# Side-chain replacements in a nanobody against an Actinomadura DUF6879 protein

The target was a DUF6879 domain-containing protein from Actinomadura sp. BRA 177, or possibly one domain of it. The site was a helical surface with aromatic, aliphatic and charged side chains, bordered by loops. All structures and binding effects were predicted in silico rather than measured.

Target sequence: MLCKNHFTMLHLDGFGAGSAWFGLIRAAVARGVAVRRARLVSEPVTDYIRFEHAVSGLHNVPAGEQIRWLSRRCASDLALPGNDFWVFDNRLVRFHHFSGDGQPLDDEFSEDPWVISLCLGAFEAVWSRAVDQAEFEPR

Starting nanobody, numbered sequentially: EVQLVESGGGLVQPGGSLRLSCAASGGFSYDSDMGWFRQAPGKEREFVAAIHMRDQGSAYADSVKGRFTISADNSKNTAYLQMNSLKPEDTAVYYCAKDNGGERLDWGQGTLVTVSS

A model of the two together, with the target as the first chain:
Amino acid sequence: MLCKNHFTMLHLDGFGAGSAWFGLIRAAVARGVAVRRARLVSEPVTDYIRFEHAVSGLHNVPAGEQIRWLSRRCASDLALPGNDFWVFDNRLVRFHHFSGDGQPLDDEFSEDPWVISLCLGAFEAVWSRAVDQAEFEPR
Amino acid sequence: EVQLVESGGGLVQPGGSLRLSCAASGGFSYDSDMGWFRQAPGKEREFVAAIHMRDQGSAYADSVKGRFTISADNSKNTAYLQMNSLKPEDTAVYYCAKDNGGERLDWGQGTLVTVSS
């Protein structure tokens, strides 16, 4: 049986996870859910991205996330949604919105099969090129 | 808004030790990460160390591993950087940084550490 319980996340230059998030992730992983996060970053990275890379090994990975990183210059030929998103169980998309100065705004949810397919395709394309957290060196 | 105040910088001879403190106020999340960056004259700011305030997990830049230790006191919303075996290359302004889940870090004003004989 192929795994059908996935949480997948594509970051487009910086969404930080709150600490309550790690409790949810631990619980999901304990139930056998695979949680994957792909981060697409512009180089040279900001201090925020360098900090986030350093701390992902402290709490995201130990909580059970699989994390990969891709330099944005390696994604020029990919069609990506314009906003950060999670896809839950291949049936619900949660978009994260940010103000122009990076402040989190309200989330947007979609169960539209076309939106789900678009987001999953984009995620898998990034994931297949991306480098594992432990091997990625932010530049 | 969150305010970060560093203290503990100063002049120290090579091989010496200093302990930096960073007190956070105005923030409400204890599940955040805090850390330290430093900037030497004429260089880009670089990451030094980070700690997850709740569980004390710590990360370090390679250049300071084994010499620096980051720790936290959650009752005071304060992170500490114990710097041992200091070298002239550690001379920099040290900045405290805090992440509260936004796409940015909050910064302190910085504290100068000078390592010179």
């Amino acid at each position: 049986m192929l795994c059908k319980n996935h949480f997948t996340m594509l970051h487009l230059d910086g969404f930080g996870a709150g600490s309550a998030w790690f409790g949810l992730i631990r619980a999901a992983v304990a139930r056998g859910v695979a949680v994957r996060r792909a981060r697409l970053v512009s180089e040279p990275v900001t201090d925020y991205i360098r900090f986030e890379h350093a701390v992902s090994g402290l709490h995201n990975v130990p909580a059970g996330e699989q994390i990969r990183w891709l330099s944005r210059r390696c994604a020029s030929d990919l069609a990506l949604p314009g906003n950060d998103f999670w896809v839950f169980d291949n049936r619900l998309v949660r978009f994260h919105h940010f103000s122009g100065d990076g402040q989190p705004l309200d989330d947007e949810f979609s169960e539209d099969p076309w939106v789900i397919s678009l987001c999953l395709g984009a995620f898998e394309a990034v994931w297949s090129r991306a480098v594992d957290q432990a091997e990625f060196e932010p530049r | 808004e969150v305010q970060l105040v560093e203290s503990g910088g100063g002049l120290v001879q090579p091989g010496g030790s200093l302990r930096l403190s960073c007190a956070a106020s105005g923030g409400f999340s204890y599940d955040s990460d805090m850390g330290w960056f430093r900037q030497a004259p004429g260089k880009e700011r670089e990451f030094v160390a980070a700690i997850h305030m709740r569980d004390q997990g710590s990360a370090y830049a390679d250049s300071v591993k084994g010499r620096f230790t980051i720790s936290a006191d959650n009752s005071k919303n304060t992170a500490y950087l114990q710097m041992n075996s200091l070298k002239p290359e550690d001379t920099a302004v040290y900045y405290c940084a805090k992440d509260n889940g936004g796409e940015r870090l909050d910064w302190g004003q910085g504290t100068l550490v000078t390592v010179s004989s």

Initially, the binder's Phe37, Phe47, Ala50 and Leu105 surrounded target Phe51, while binder Arg45 formed a salt bridge with target Asp47. Every replacement below was made in the binder, and each variant was compared with the parent, meaning the best design up to then.

## p.Asp31Asn and p.Ser58Tyr

With p.Asp31Asn and p.Ser58Tyr, the nanobody was predicted to be a poorer binder than the parent. In CDR1, Asp31 had rested against target Ser19, whereas the neutral Asn lay against Gly18. In CDR2, Tyr58 only grazed target Leu58, as Ser had, so the ring bought no extra packing.

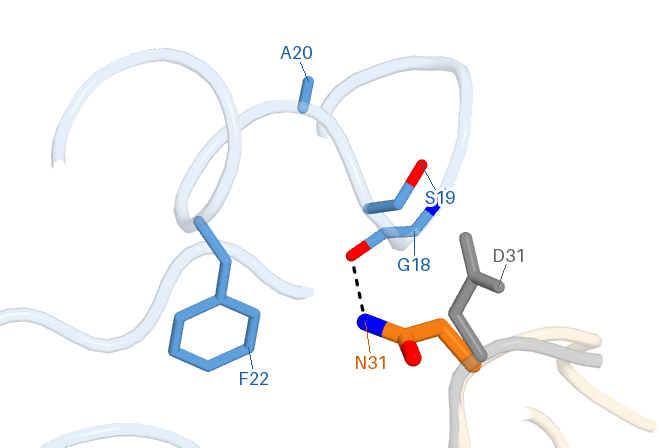
p.Asp31Asn near target Gly18 and Ser19, with the old side chain gray, the new one orange and target residues blue. These views use one predicted model apiece and draw its polar contacts as dashes; the text goes by what most predictions agree on, which may be fewer bonds.

## p.Asp99Glu and p.Leu105Ile

In this binder, p.Asp99Glu with p.Leu105Ile sharply reduced predicted binding. No reliable pose emerged. In the parent's CDR3, Asp99 sat near the like charge of target Glu52, and Leu105 packed against target Asp47, Tyr48 and Phe51. Glu kept the charge on a longer arm and Ile branched closer to the backbone; either could have spoiled the fit.

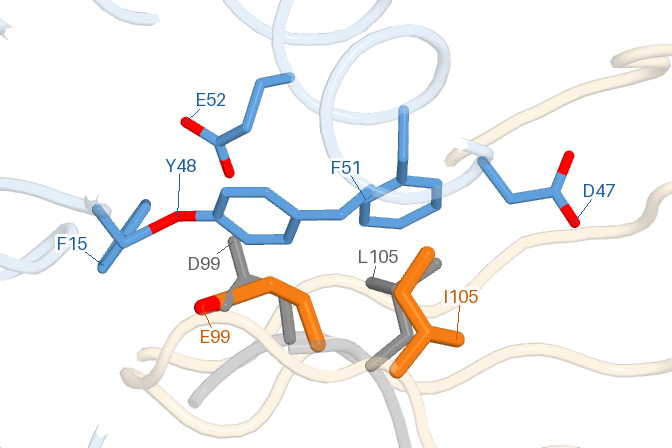
p.Asp99Glu and p.Leu105Ile with target Asp47, Tyr48, Phe51 and Glu52.

## p.Gly102Ile and p.Leu105Phe

After p.Gly102Ile and p.Leu105Phe, the complex was expected to form far less readily. The binder's Gly102 had only skimmed the target loop at Gly102 and Pro104. Both replacements added bulk to CDR3, but the variant could not be placed confidently, leaving the cause open.

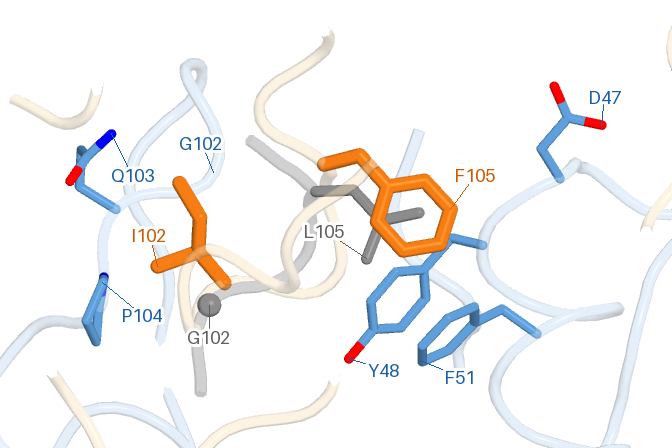
p.Gly102Ile and p.Leu105Phe with target Tyr48, Phe51, Gly102 and Pro104.

## p.Asp33Trp and p.Leu105Ala

For p.Asp33Trp plus p.Leu105Ala, computed binding deteriorated greatly versus the parent. Asp33 in CDR1 had hydrogen-bonded to target His59 while lying against Phe51 and Val55. Trp removed that carboxylate, and Ala removed most of the leucine's hydrophobic surface. Both losses were plausible causes, though there was no trustworthy pose to inspect.

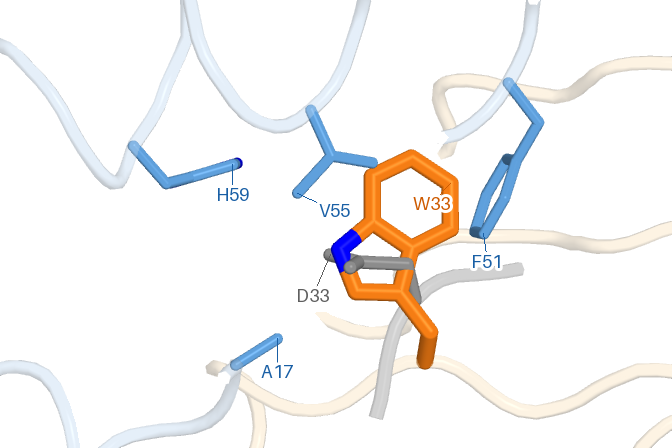
p.Asp33Trp with target Phe51, Val55 and His59.

## p.Asp99Val and p.Arg104Ser

The variant with p.Asp99Val and p.Arg104Ser was predicted to be on par with the parent, which was retained. Val99 removed the like charge near target Glu52 and packed against Phe51. Arg104 in CDR3 had brushed target Tyr48 and Gln103, and Ser brushed only Tyr48. Binder Asp31 also gained a hydrogen bond to target Ser19. The contacts looked favorable and did not explain the lack of progress.

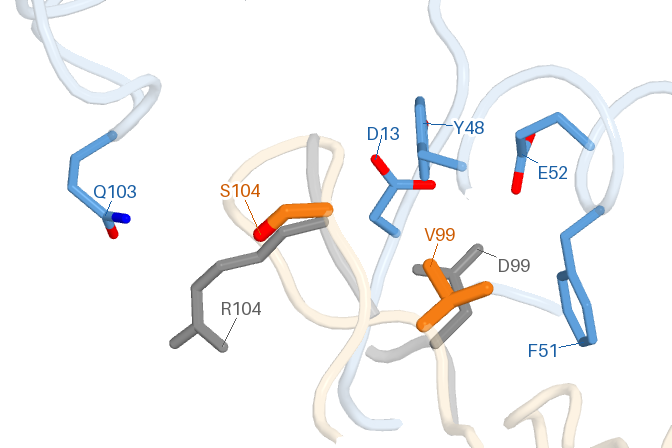
p.Asp99Val and p.Arg104Ser with target Tyr48, Phe51, Glu52 and Gln103.

## p.Asp31Asn and p.Leu105Phe

Together, p.Asp31Asn and p.Leu105Phe greatly weakened modelled binding. Asn31 left target Ser19 and made only glancing contact with His11, Leu12, Gly14 and Ala17. Phe105 kept the leucine's partners, and binder Asp99 gained packing and a hydrogen bond with target Tyr48. The drop exceeded that of the earlier Asn31 variant, which cast suspicion on Phe105 without isolating it.

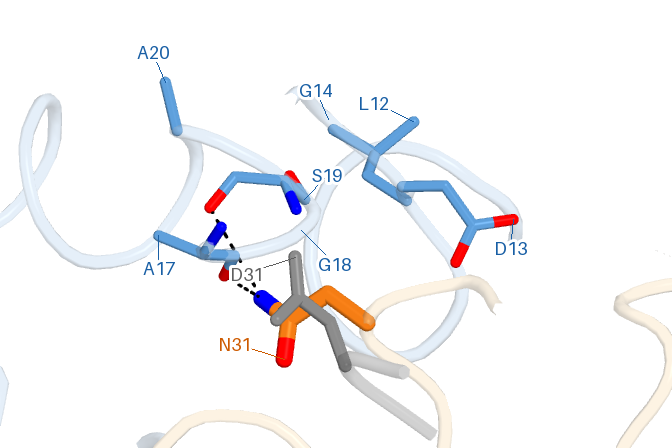
p.Asp31Asn with target Leu12, Gly14, Ala17 and Ser19.

## p.Asp33Arg and p.Gly102Pro

Once the binder carried p.Asp33Arg and p.Gly102Pro, its complex was predicted to form much less readily. No dependable pose was found. Arg reversed the charge of the residue that had bonded to target His59, while Pro restricted a flexible CDR3 backbone position. Either might have been disruptive.

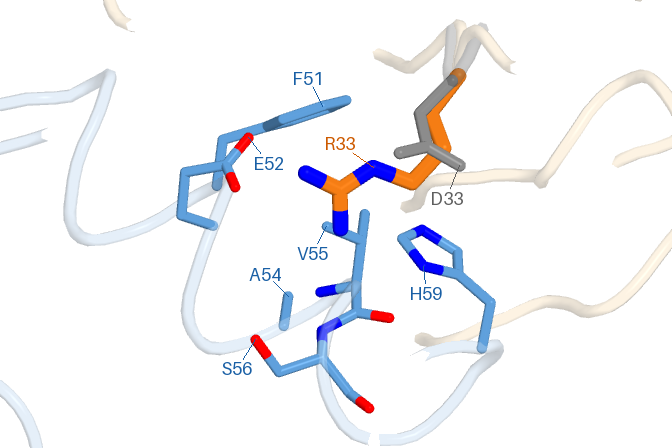
p.Asp33Arg, with the variant laid onto the earlier design's pose, beside target Phe51, Val55 and His59.

## p.Gly102Arg and p.Glu103Pro

With p.Gly102Arg and p.Glu103Pro, predicted binding improved over the parent. Glu103 in CDR3 had packed against target Tyr48 and Phe98, but close to the negative Asp84. Pro kept that packing, shed the charge and also reached target Gly102. Arg102 made only light contact with target Tyr48 and the Gly102 to Pro104 loop. A neutral ring probably suited this aromatic patch better than an acid, although the replacements were not separated. This variant became the parent.

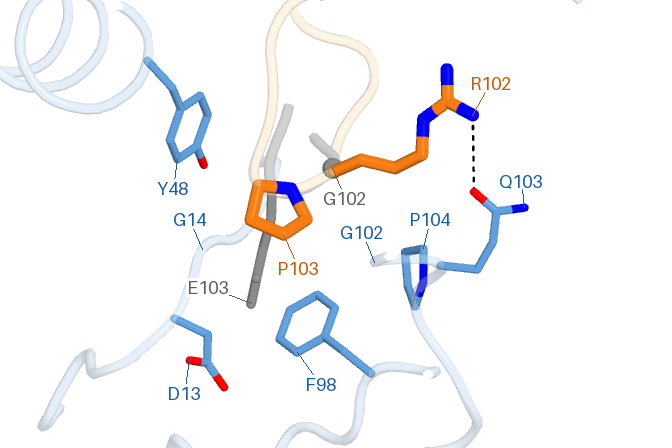
p.Gly102Arg and p.Glu103Pro with target Tyr48, Phe98, Gly102 and Gln103.

## p.Asp33Ser and p.Leu105Phe

Adding p.Asp33Ser and p.Leu105Phe gave what was expected to be a far poorer binder. Ser33 still touched target Phe51 but lost Val55 and the His59 hydrogen bond, perhaps because it was too short. Phe105 again met target Asp47, Tyr48 and Phe51, a reminder that keeping the same neighbors need not mean fitting equally well.

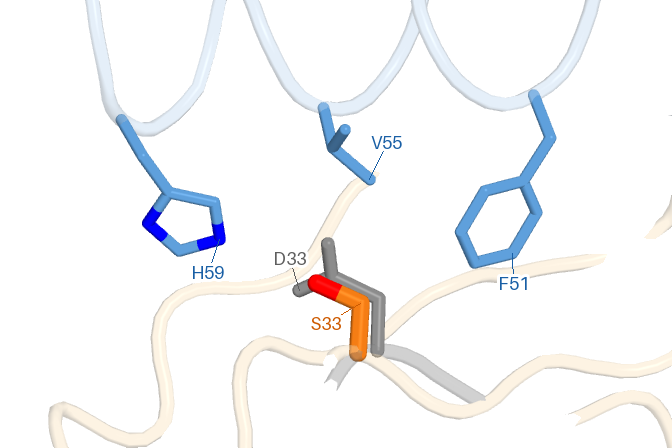
p.Asp33Ser with target Phe51, Val55 and His59.

## p.Ser58Ala and p.Arg104Ser

In this binder, p.Ser58Ala with p.Arg104Ser boosted predicted binding. Ala58 grazed target Leu58 just as Ser had. Ser104 kept a slight contact with target Tyr48 and dropped the arginine's with Asp101. Elsewhere, binder Asp99 no longer sat close to target Glu52. That may have helped, but removing the same repulsion with Val99, also alongside Ser104, had brought no net gain, so the cause remained uncertain. Both replacements were carried into the new parent.

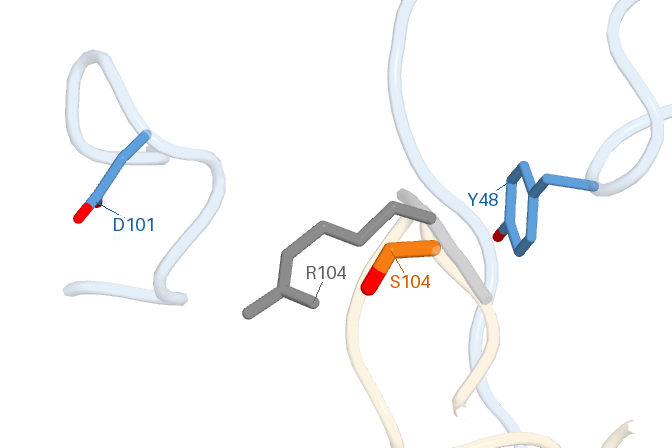
p.Arg104Ser with target Tyr48 and Asp101.

## p.Gly57Asp and p.Pro103Val

Given p.Gly57Asp and p.Pro103Val, the complex was predicted to form less readily. Asp57 in CDR2, like Gly, hardly met target Leu58. Val103 preserved the proline's packing against target Gly14, Tyr48, Phe98 and Gly102, and added a backbone-to-backbone hydrogen bond with the last. However, binder Phe47 lost its packing on target Arg50. The new bond may not have offset that loss or the looser backbone.

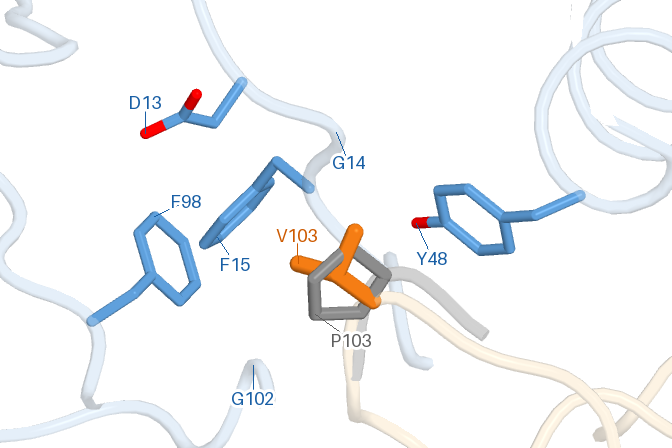
p.Pro103Val with target Gly14, Tyr48, Phe98 and Gly102.

## p.Gly35Ser and p.Ser104Arg

For p.Gly35Ser plus p.Ser104Arg, computed binding deteriorated versus the parent. Ser35 in CDR1 pressed against target Phe51, which Gly had only skimmed, and the restored Arg104 traded a light touch on target Tyr48 for a hydrogen bond to the Asp101 backbone. Binder Asp99 also reached target Phe51, but binder Ala50 lost it, and binder Phe47 lost target Arg50. Crowding around Phe51 may have displaced existing packing.

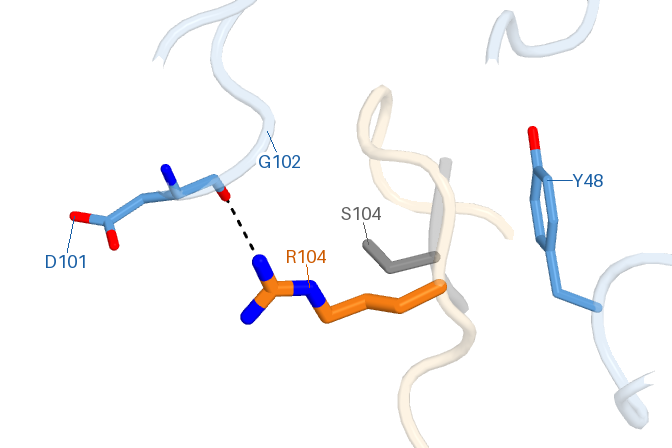
p.Ser104Arg with target Tyr48, Asp101 and Gly102.

## p.Asp33Phe and p.Arg102Tyr

With p.Asp33Phe and p.Arg102Tyr, the nanobody was predicted to be a weaker binder than the parent. Phe33 spread over target Phe51, Val55, Leu58 and His59 but could not keep the His59 hydrogen bond. Tyr102 added target Pro104 to the arginine's packing on Gln103. Meanwhile, binder Asp31 lost its packing and hydrogen bond with target Ser19. Broader packing apparently did not repay the lost polar contacts.

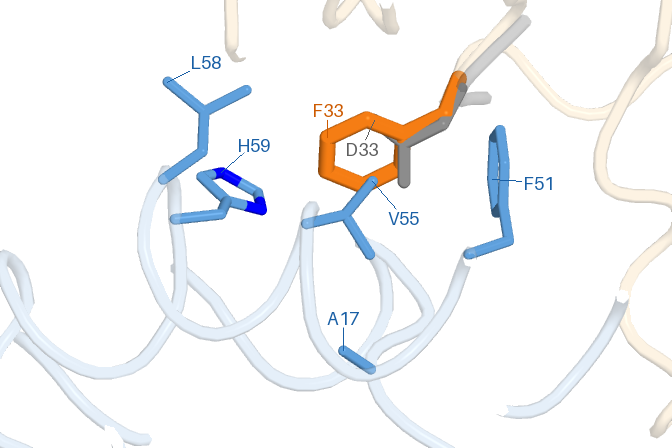
p.Asp33Phe with target Phe51, Val55, Leu58 and His59.

## p.Arg102Tyr and p.Leu105Met

Combining p.Arg102Tyr with p.Leu105Met reduced modelled binding. Tyr102 packed against target Gln103 and Pro104 and hydrogen-bonded to Gln103, while Met105 kept the leucine's partners. Binder Pro103, however, lost target Gly102, and binder Asp99 settled against target Phe51 and near Glu52 again. A subtly rearranged CDR3 may have outweighed the new bond.

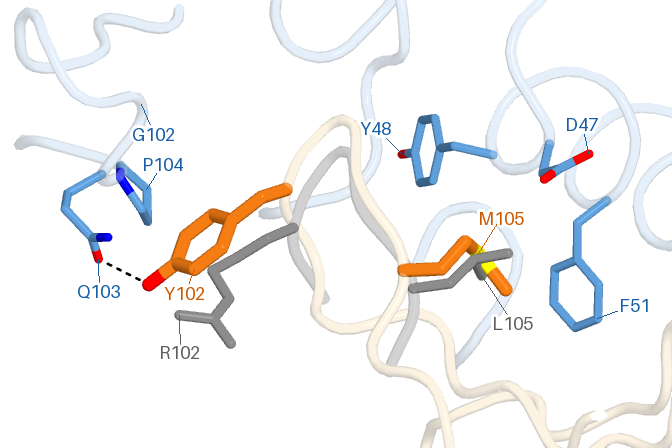
p.Arg102Tyr and p.Leu105Met with target Tyr48, Phe51, Gln103 and Pro104.

## p.Arg54Asp and p.Leu105Thr

After p.Arg54Asp and p.Leu105Thr, the complex was expected to form far less readily. Arg54 in CDR2 had only brushed target Ser19, and Asp made no consistent contact. The small, polar Thr105 gave up the packing on target Asp47 and Phe51 and scarcely reached Tyr48, which seemed the likelier cause. Binder Asp99 again lay against target Phe51 and near Glu52.

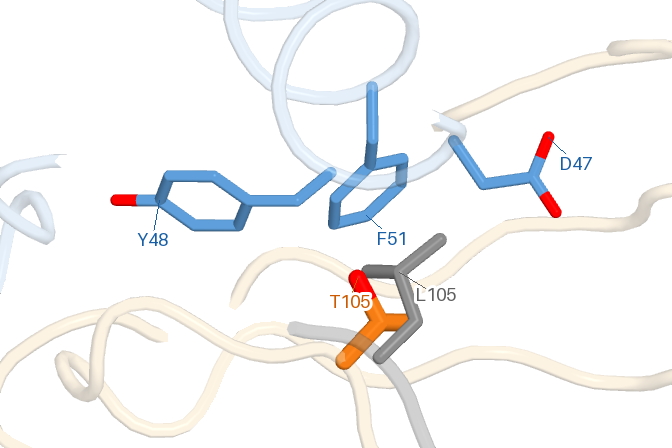
p.Leu105Thr with target Asp47, Tyr48 and Phe51.

## p.Gly57Lys and p.Pro103Asp

With p.Gly57Lys and p.Pro103Asp, predicted binding fell below the parent's. Lys57 remained at the fringe of target Leu58. Asp103 packed against target Phe15 and Tyr48 and hydrogen-bonded to Tyr48, but lost the proline's contacts with Gly14, Phe98 and Gly102. Binder Asp99 also returned close to target Glu52. As with the original Glu, an acid seemed less suited to this patch than Pro.

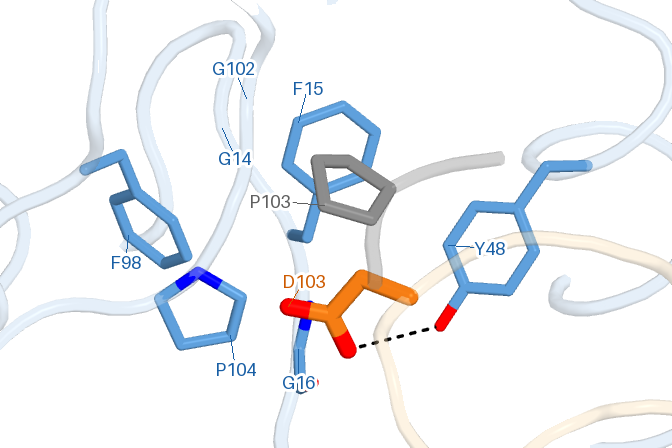
p.Pro103Asp with target Gly14, Phe15, Tyr48 and Phe98.

## The resulting design and what the target wanted

The best design carried p.Ser58Ala, p.Gly102Arg, p.Glu103Pro and p.Arg104Ser. It was predicted to bind better than the starting nanobody, with moderate confidence in its interface.

Final sequence: EVQLVESGGGLVQPGGSLRLSCAASGGFSYDSDMGWFRQAPGKEREFVAAIHMRDQGAAYADSVKGRFTISADNSKNTAYLQMNSLKPEDTAVYYCAKDNGRPSLDWGQGTLVTVSS

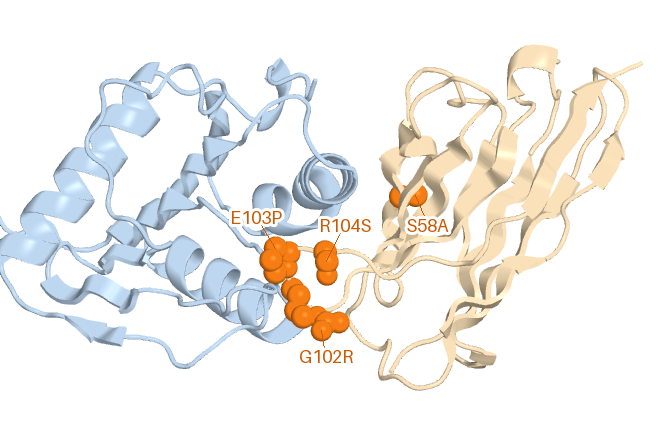
The whole final complex, with the target pale blue, the binder pale orange and side chains differing from the start as orange spheres.

Because replacements came in pairs, preferences at single positions were inferences. The predictions favored hydrophobic cover for target Asp47, Tyr48 and Phe51, with the binder's Leu105 at its center. Every variant that changed this leucine lost ground, the Met variant least. Binder Phe37, Arg45, Phe47, Ala50 and Trp107 supported this region, and His52 and Ala59 met target His59 and Leu58, though none of these was varied.

The predictions also favored short acids at binder positions 31 and 33, hydrogen-bonding to target Ser19 and His59, and a compact, neutral Pro103 against target Tyr48 and Phe98. Arg102 and small side chains at the peripheral positions 58 and 104 accompanied the gains, and Gly was best left at 35 and 57. The changes to avoid were replacing Leu105 or Asp33, putting an acid at 103, and adding bulk or hydrogen bonds at the expense of existing contacts.